# Fitting an antibody to the strands of a cupin barrel

How does an antibody grip a surface where acidic and basic side chains lie close together, mixed with small hydrophobic patches and exposed backbone? Each polar group it covers gives up water and needs a partner in return. This is the problem posed by a site, made mostly of strands, on a bacterial Cupin 2 conserved barrel domain-containing protein.

The target sequence: MAIIRIYTGPDGKSHFQDVEPKLEPRGDQSESAELIPGSGIVIRRFEPKRTNPWHHAPGRYAVFTLSGAVDIEIGDGTVRRLGSGDILIAEDLTGQGHATREVGPESRVSIFVPLP

The starting antibody Fv: VH: QITLKESGPTLVKPTQTLTLTCSFSGFSLTDINVGVGWIRQPPGKALEWLALIRGDDVKHHTTSLKTRLTISKDTSKNQVVLTMTNMDPVDTATYYCARASREGPPGPWSFGIWGQGTTVTVSS VL: ELVLTQPPSVSAAPGQKVTISCSGSSSNSGILGVSWYQQLPGTAPKLLIYDDDDRASGIPDRFSGSKSGTSATLGITGLQTGDEADYYCGTQPAGSTVYVFGGGTELTVL

The predicted pose of the binder on its target:
């Protein structure tokens, strides 16, 4: 499981940041991080090989991929692959943004959660 | 018609800096989906990618030679310049420049049109 | 640190089919689309296939490409003596900005 944040840097370009959750023991044989409020869920399915050209995030989202995979490119040419079990925190609200291509052969299914 | 041609010295002494120029025509190096790359080939050996410059001036270099390589462009002259410092006899090779393109990001890049190459010998 | 491994040589008779493999080193990151290049003796490389299976302009359909995972294959049918050349695969690893060529395969047509 990877948690990846994408944000706009001072150069006006998107950057990737690996995020580590601060998991703390609960005393019941489990551990949890702090609550992150979200306004709901949207389930989306993407056709294989679909592309979305350069765009920035329209708002802050957490994106949870359940199946399939997507490739995300940022301005410096770096590409990250996000598959089943990976989480994207999309915060590149301005600037050049990023581009995506669905990896295939399976359709990607993801849950989108708007963040405040 | 798209063409590229490499120019520069054919003989370089060890420790000297090599400067190669790629002069191209038939396209503009201004698009994020277009680049010019440098690839070398030692005699009888495999191709080795060295660097790429994109139309938006983003630059990439092979990891092993990053500290020795500089790539730049002059869009008004349709030229790309590769500089490689501290030359050694193992750097003897044919050096190619090539037009890189892709249909859109994310990748994949391909080198669709190549120059004829220029042979550089590094010897005392 | 992607390494693309190709057989050093392959051979077949005129009119036959040959395949050339390109295997990526084991990695969980994956690779982007694979390209194939032909280098005739004494000449610059020429693009044959890009994005795994798309033929470059002017390349006859007896050249084909495919990919599965991090392994790719170039197929050549109806072999001609003019196909005698070195063949290279090339790609970009996911998570990287570098490009990598395979070690090359010498095709002999006998």
């Amino acid at each position: 499981m990877a948690i990846i944040r994408i944000y706009t840097g001072p150069d006006g370009k998107s950057h990737f940041q690996d995020v580590e959750p601060k998991l703390e023991p609960r005393g019941d044989q489990s551990e949890s991080a702090e609550l992150i409020p979200g306004s709901g869920i949207v389930i989306r399915r993407f056709e294989p090989k679909r592309t979305n050209p350069w765009h920035h995030a329209p708002g802050r989202y957490a994106v949870f991929t359940l199946s399939g995979a997507v490739d995300i490119e940022i301005g410096d040419g770096t590409v990250r692959r996000l598959g089943s079990g990976d989480i994207l925190i999309a915060e590149d609200l301005t600037g050049q943004g990023h581009a995506t291509r669905e990896v295939g052969p399976e359709s990607r299914v993801s849950i989108f959660v708007p963040l405040p | 018609q798209i063409t590229l041609k490499e120019s520069g010295p054919t003989l370089v002494k060890p420790t000297q800096t090599l400067t190669l120029t790629c002069s191209f025509s038939g396209f503009s190096l201004t698009d994020i989906n277009v680049g010019v790359g440098w690839i070398r080939q030692p005699p009888g050996k495999a191709l080795e990618w060295l660097a790429l410059i994109r139309g938006d001036d983003v630059k990439h270099h092979t990891t092993s030679l990053k500290t020795r390589l500089t790539i730049s462009k002059d869009t008004s002259k349709n030229q790309v310049v590769l500089t490689m410092t501290n030359m050694d006899p193992v750097d003897t090779a044919t050096y190619y420049c090539a037009r890189a393109s892709r249909e859109g990001p994310p990748g994949p890049w391909s080198f669709g049109i190549w120059g004829q190459g220029t042979t550089v010998t590094v010897s005392s | 640190e992607l390494v693309l491994t190709q057989p050093p040589s392959v051979s077949a008779a005129p009119g036959q089919k040959v395949t050339i493999s390109c295997s990526g080193s084991s990695s969980n990151s994956g690779i982007l689309g694979v390209s194939w290049y032909q280098q005739l003796p004494g000449t610059a490389p020429k693009l044959l296939i890009y994005d795994d299976d798309d033929r470059a302009s002017g390349i006859p359909d007896r050249f084909s490409g495919s990919k599965s995972g991090t392994s790719a294959t170039l197929g050549i049918t109806g072999l001609q003596t003019g196909d005698e050349a070195d063949y290279y695969c090339g790609t970009q690893p996911a998570g990287s900005t570098v490009y990598v060529f395979g070690g090359g395969t010498e095709l002999t047509v006998l």

All structures and binding outcomes here come from computation, and none from measurement. Binder residues are marked VH or VL and numbered sequentially along each chain. Each candidate is built on the template, the best design so far, and compared with it.

## 1. VL Leu32Pro/Ala94Gln

VL Leu32 rests against target Val79, which VL Ala94 only grazes. Is binding predicted to be tighter or looser after Leu32Pro/Ala94Gln?

Much looser, so the starting design remains the template. No reliable pose emerges. Proline may distort CDR-L1, or glutamine may crowd the target, but the effects cannot be separated.

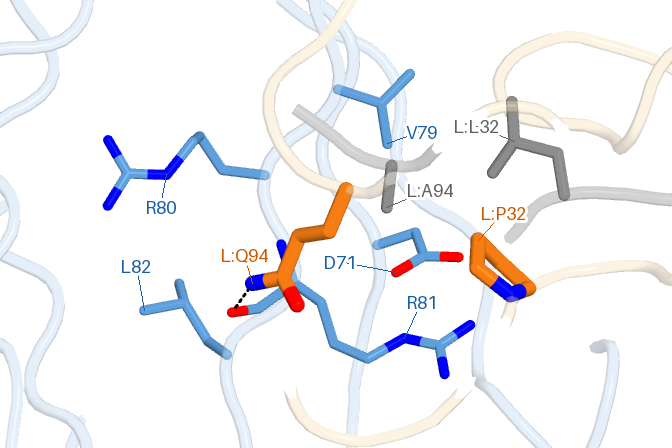
VL Leu32Pro/Ala94Gln near target Val79 and Arg81, with old side chains in gray, new ones in orange and target residues in blue. Throughout, dashed lines are the polar contacts of just the one model drawn; only those that persist from model to model count as bonds in the text.

## 2. VH Pro105Phe/Pro106Asn

In CDR-H3, VH Pro105 lies against target Trp54, Glu73 and Ala99, while VH Pro106 covers target Asp71, Glu73, Val79, Ala99, Thr100 and Arg101. Is Pro105Phe/Pro106Asn bad news for predicted binding?

Yes, very bad news, and the template stays. The binder cannot be placed with confidence. Consecutive prolines make a compact, stiff segment, and larger, more flexible residues may fit here poorly.

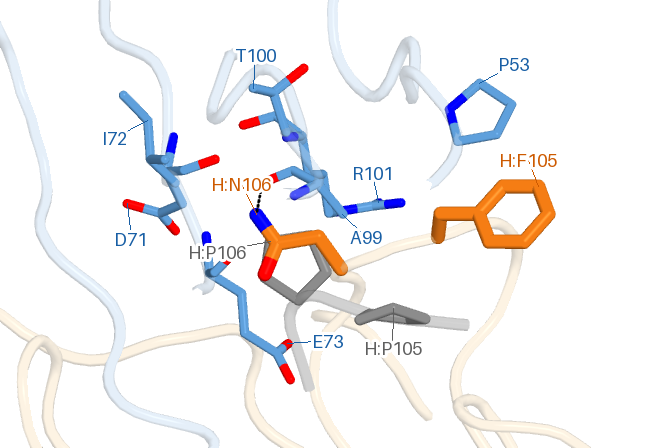
VH Pro105Phe/Pro106Asn near target Asp71, Glu73, Ala99 and Arg101.

## 3. VH Arg102Asn/Pro106Tyr

VH Arg102, also in CDR-H3, forms a salt bridge with target Glu73, part of the patch beneath VH Pro106. How does Arg102Asn/Pro106Tyr change binding?

It sharply erodes predicted binding and is dropped. Without a dependable pose, the reasons are inferred: asparagine cannot replace the positive charge, and tyrosine may be too bulky.

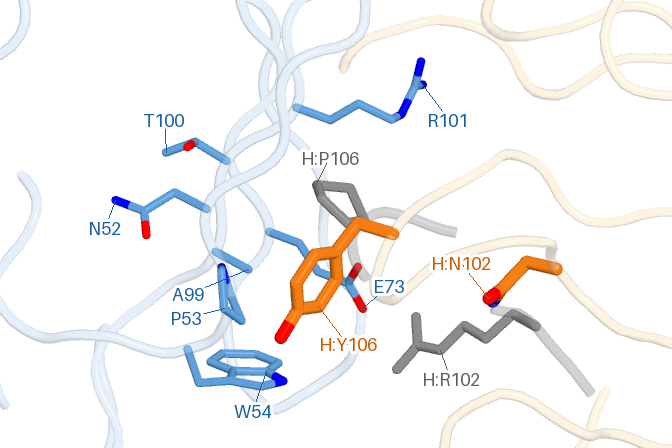
VH Arg102Asn/Pro106Tyr near target Trp54, Glu73 and Ala99.

## 4. VH Ile32Leu/Arg54Gln

VH Ile32 in CDR-H1 leans on target Trp54. VH Arg54 in CDR-H2 pairs with target Glu73 and hydrogen-bonds to the backbone of target Gly75. Tighter or looser binding after Ile32Leu/Arg54Gln?

Far looser in the prediction, with no settled pose, so the template holds. Losing the arginine's charge seems more disruptive than exchanging isoleucine for its isomer, though neither is tested alone.

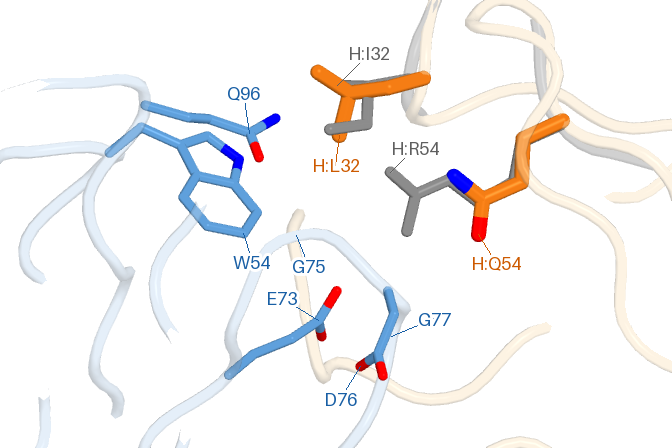
VH Ile32Leu/Arg54Gln laid onto the template's pose, near target Trp54, Glu73 and Gly75.

## 5. VH Arg102Ile/VL Leu32Ile

VH Arg102 offsets the charge of target Glu73, and VL Leu32 meets target Val79. Is it bad news for binding if both become isoleucine?

Yes, modelled binding is far weaker, and neither substitution is kept. The new contacts are uncertain. A hydrocarbon side chain cannot form a salt bridge, and the altered branching in VL may add to the cost.

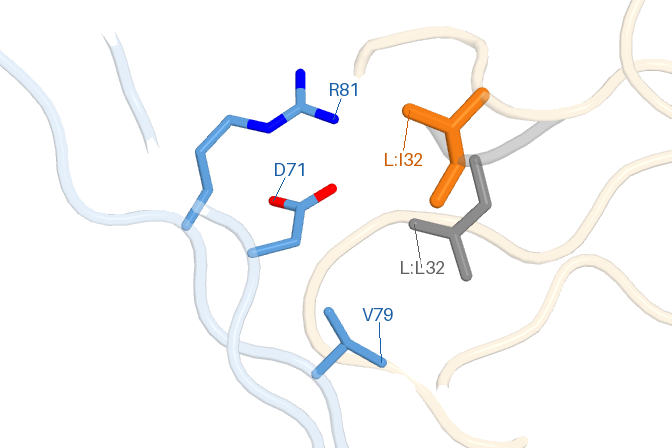
VL Leu32Ile laid onto the template's pose, near target Asp71, Val79 and Arg81.

## 6. VH Arg102Ser/VL Ile31Phe

VH Arg102 reaches target Glu73, while VL Ile31 in CDR-L1 hydrogen-bonds through its backbone to target Arg81. What does Arg102Ser/Ile31Phe do to binding?

It greatly weakens computed binding, leaving the template in place. No convincing pose is found. Serine is short and neutral, so the missing salt bridge is again a suspect. Phenylalanine retains the backbone groups, but its ring could shift the loop.

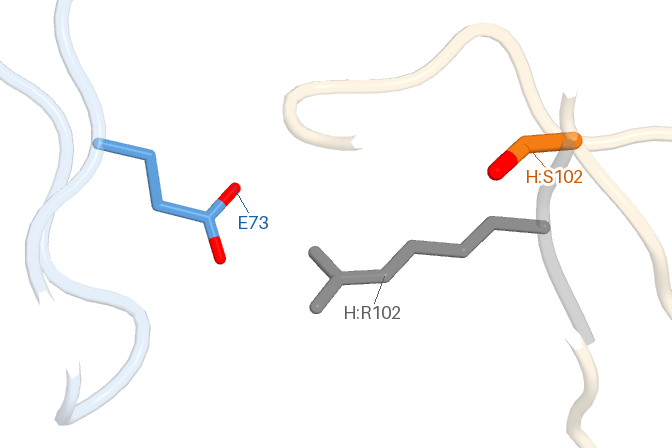
VH Arg102Ser beside target Glu73.

## 7. VH Arg102Asn/VL Gly30Trp

VH Arg102 pairs with target Glu73, and VL Gly30 in CDR-L1 just brushes target Arg81. Should binding be tighter or looser after Arg102Asn/Gly30Trp?

Much looser, as modelled, and the candidate is set aside without a trustworthy pose. Tryptophan may not fit where glycine does. Still, large losses now accompany the removal of VH Arg102 with several different partner substitutions, which suggests that the arginine matters.

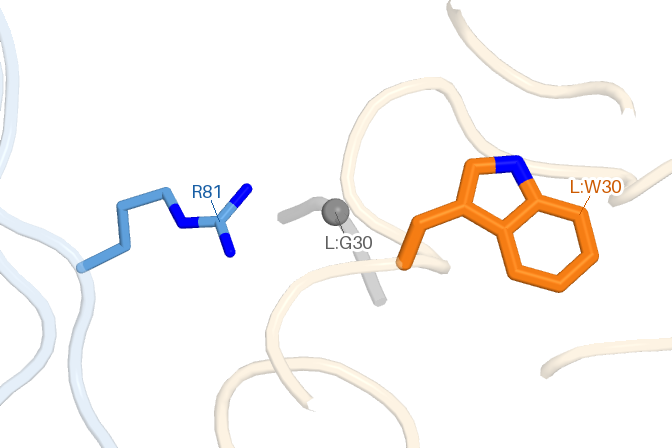
VL Gly30Trp laid onto the template's pose, beside target Arg81.

## 8. VH Pro105Met/Pro106Phe

VH Pro105 and Pro106 both press against target Glu73 and Ala99. Does Pro105Met/Pro106Phe spell trouble for binding?

Yes, a severe loss is predicted, and the template is unchanged. The binder finds no clear position. Extra hydrophobic surface helps only where it fits, and this partly charged patch may have no room for it.

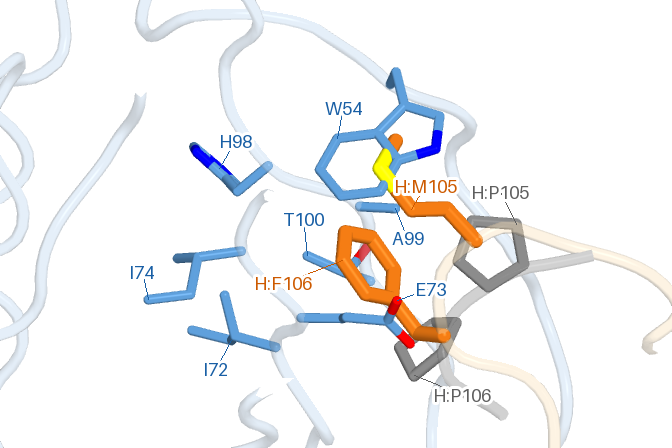
VH Pro105Met/Pro106Phe laid onto the template's pose, near target Trp54, Glu73 and Ala99.

## 9. VH Arg54His/Pro106Gln

VH Arg54 engages target Glu73 and the Gly75 backbone, and VH Pro106 sits on the adjoining strands. How does binding respond to Arg54His/Pro106Gln?

Predicted binding falls steeply, so the template stays. The pose is too uncertain to interpret. Histidine, shorter than arginine and mostly neutral, probably cannot sustain the salt bridge, while glutamine may crowd the strands.

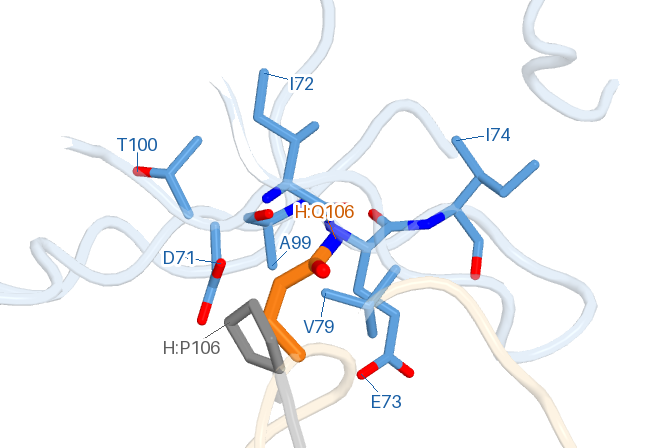
VH Pro106Gln laid onto the template's pose, near target Asp71, Glu73 and Val79.

## 10. VH Val58Ile/VL Ala94Ser

VH Val58 in CDR-H2 rests on target Asp76, and VL Ala94 in CDR-L3 lightly touches target Val79. Tighter or looser binding after Val58Ile/Ala94Ser?

Tighter in the prediction, and this candidate becomes the template. VL Ser94 hydrogen-bonds to the backbone of target Arg81, while VH Ile58 only skims target Gly75 and Asp76. VL Asp51 gains a salt bridge with target Lys49. Meanwhile VH Ile32 loses its packing against target Trp54, and VH Arg54 and His60 lose their hydrogen bonds to the target backbone at Gly75 and Asp76. The serine hydroxyl is a plausible source of the gain, but its contribution is not isolated.

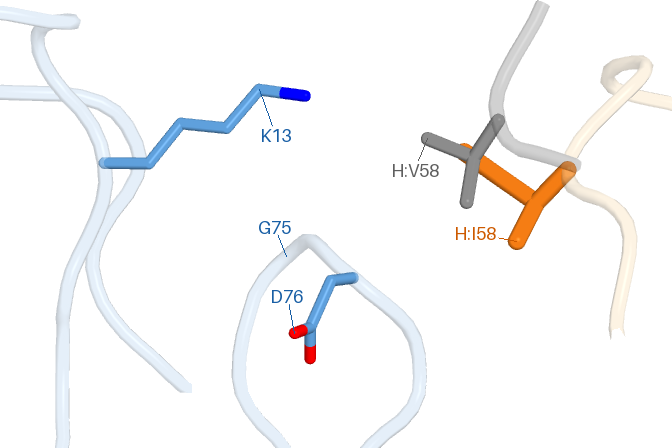
VH Val58Ile near target Lys13, Gly75 and Asp76.

## 11. VH Pro108Glu/VL Ser96Trp

In the new template, VH Pro108 in CDR-H3 grazes target Arg101, and VL Ser96 in CDR-L3 shares a backbone-to-backbone hydrogen bond with target Val79. Is Pro108Glu/Ser96Trp bad news for binding?

Yes, expected binding is far poorer, and the pair is discarded. No reliable pose shows whether glutamate reaches the arginine. Losing proline's stiffness or adding tryptophan's bulk could unsettle the loops.

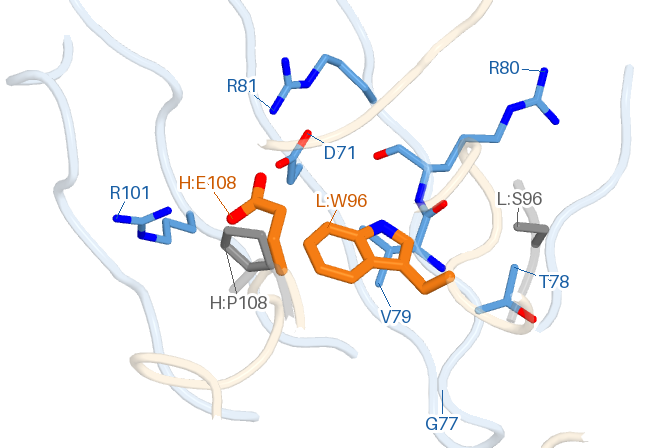
VH Pro108Glu/VL Ser96Trp laid onto the template's pose, near target Thr78, Val79 and Arg101.

## 12. VL Gln92Arg/Ser94Asp

VL Gln92 in CDR-L3 makes glancing contact with target Gly77 and Val79, and VL Ser94 bonds to the backbone of target Arg81. How does Gln92Arg/Ser94Asp change binding?

It erodes predicted binding, and the template stands. VL Arg92 forms a salt bridge with target Asp71 but also approaches the positive target Arg81. VL Asp94 lies against that arginine without serine's hydrogen bond. Repulsion and the lost bond may together outweigh the new bridge.

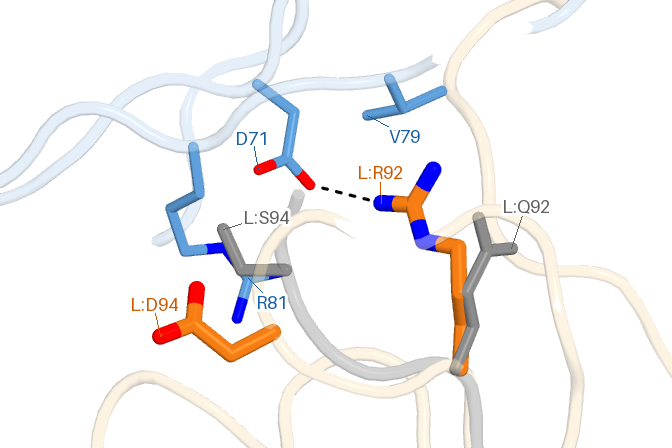
VL Gln92Arg/Ser94Asp near target Asp71, Val79 and Arg81, with the template laid onto the candidate's pose.

## 13. VH Gly107His/VL Ser96Arg

VH Gly107 in CDR-H3 scarcely reaches target Arg101, while the VL Ser96 backbone bonds to that of target Val79. Is binding tighter or looser after Gly107His/Ser96Arg?

Tighter, as computed, and both substitutions join the template. VH His107 settles against target Arg101, whereas VL Arg96 loses the backbone bond and only brushes target Thr78 and Val79. VH Ile58 now rests on target Asp76, and VH Pro105 trades target Ala99 for Glu73. VH Pro106 loses its packing with target Ile72, and VL Asp51 its bridge to target Lys49. Histidine may fill space that glycine leaves empty, although so many shifts make the cause uncertain.

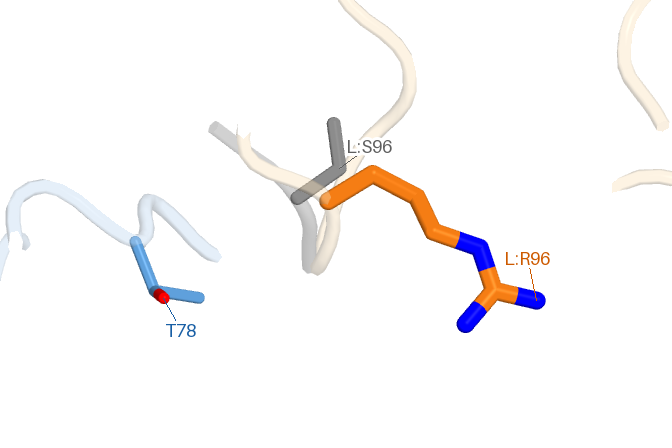
VL Ser96Arg beside target Thr78.

## 14. VH Pro108Glu/VL Ser94Gly

VH Pro108 lies at the fringe of target Arg101, and VL Ser94 hydrogen-bonds to the backbone of target Arg81. Is Pro108Glu/Ser94Gly bad news for binding?

Yes, the predicted loss is large, the pose is unresolved, and the template is retained. Glycine has no hydroxyl to make that bond. VH Pro108Glu also appears in candidate 11, so either substitution could be responsible.

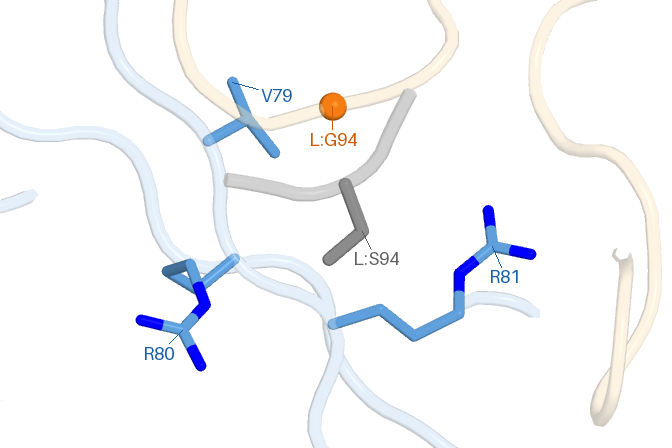
VL Ser94Gly near target Val79, Arg80 and Arg81.

## 15. VL Ser29Thr

VL Ser29 in CDR-L1 has no consistent contact with the target. What does Ser29Thr do to binding?

It severely erodes modelled binding and is not kept. Threonine makes no lasting contact either, so the contacts do not explain the result. The added methyl group might disturb the loop's shape.

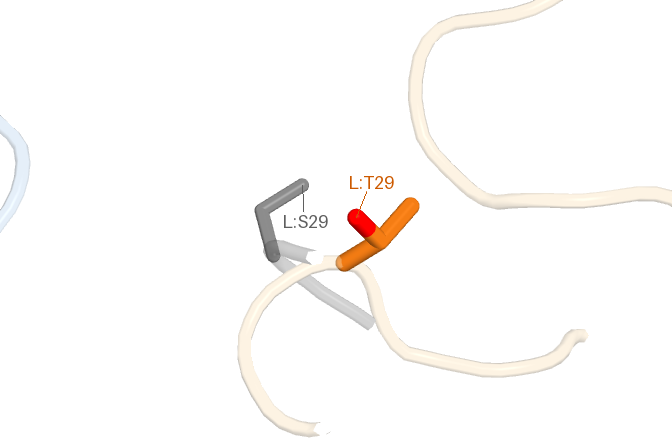
VL Ser29Thr, with no target residue close enough to be drawn.

## 16. VH Pro106Ala

VH Pro106 covers target Asp71, Glu73, Val79, Ala99, Thr100 and Arg101. Tighter or looser binding after Pro106Ala?

Tighter in the prediction, and the substitution is kept. VH Ala106 still nestles against target Asp71, Thr100 and Arg101, and its backbone now hydrogen-bonds to target Glu73, against which VH Pro105 no longer rests. Alanine has the backbone NH that proline lacks, which probably permits this bond. Asparagine, tyrosine, phenylalanine and glutamine have it too, so their greater size or their partner substitutions may explain the earlier losses.

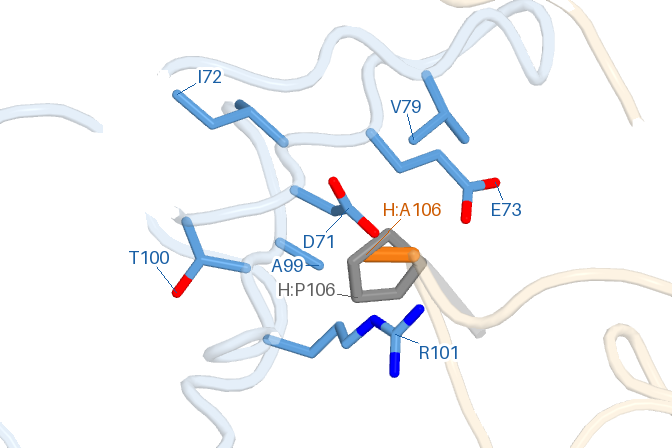
VH Pro106Ala near target Asp71, Glu73, Thr100 and Arg101.

## What this target wants from a binder

Candidate 16 is the best design overall, with a confidently modelled interface and far better predicted binding than the start. It carries VH Val58Ile/Pro106Ala/Gly107His and VL Ala94Ser/Ser96Arg.

Its sequence: VH: QITLKESGPTLVKPTQTLTLTCSFSGFSLTDINVGVGWIRQPPGKALEWLALIRGDDIKHHTTSLKTRLTISKDTSKNQVVLTMTNMDPVDTATYYCARASREGPAHPWSFGIWGQGTTVTVSS VL: ELVLTQPPSVSAAPGQKVTISCSGSSSNSGILGVSWYQQLPGTAPKLLIYDDDDRASGIPDRFSGSKSGTSATLGITGLQTGDEADYYCGTQPSGRTVYVFGGGTELTVL

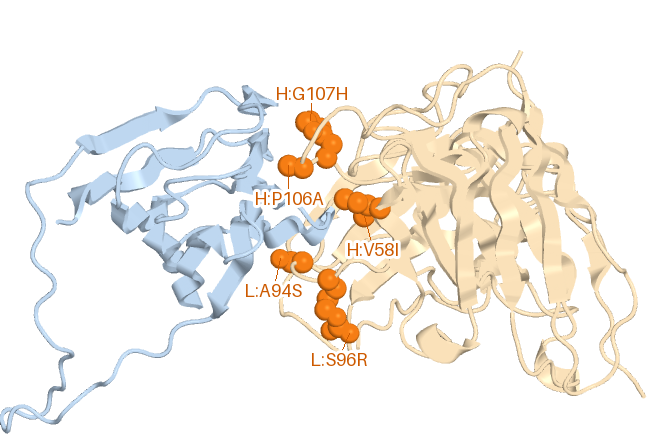
The whole final complex, with the target in pale blue, the binder in pale orange and side chains that differ from the start as orange spheres.

The predictions favor surrounding target Glu73 with partners: arginines at VH 54 and 102, and the backbone of a small residue at VH 106. Alanine there is the only gain traced to a single substitution. Nearby, the best design sets VH Pro105 against target Ala99 and VH Ile58 against target Asp76, while VH His107 and the acidic VL Asp51 engage target Arg101.

Along the target strand from Thr78 to Arg81, the predictions favor modest side chains and hydrogen bonds involving backbone. VL Leu32 and Thr97 supply packing, VL Gly95 pairs with the backbone of target Val79, and VL Ser94 and the VL Ile31 backbone bond to target Arg81.

They disfavor neutral replacements for either VH arginine, bulk at VH 105 and 106, glutamate at VH 108 and loss of the VL Ser94 hydroxyl, though all of this evidence comes from paired substitutions. Added positive charge near target Arg81 also looks risky, and framework VL Lys67 already lies close to it. Finally, they favor leaving CDR-L1 intact, since even a small change at VL Ser29, away from any steady contact, carries a large predicted cost.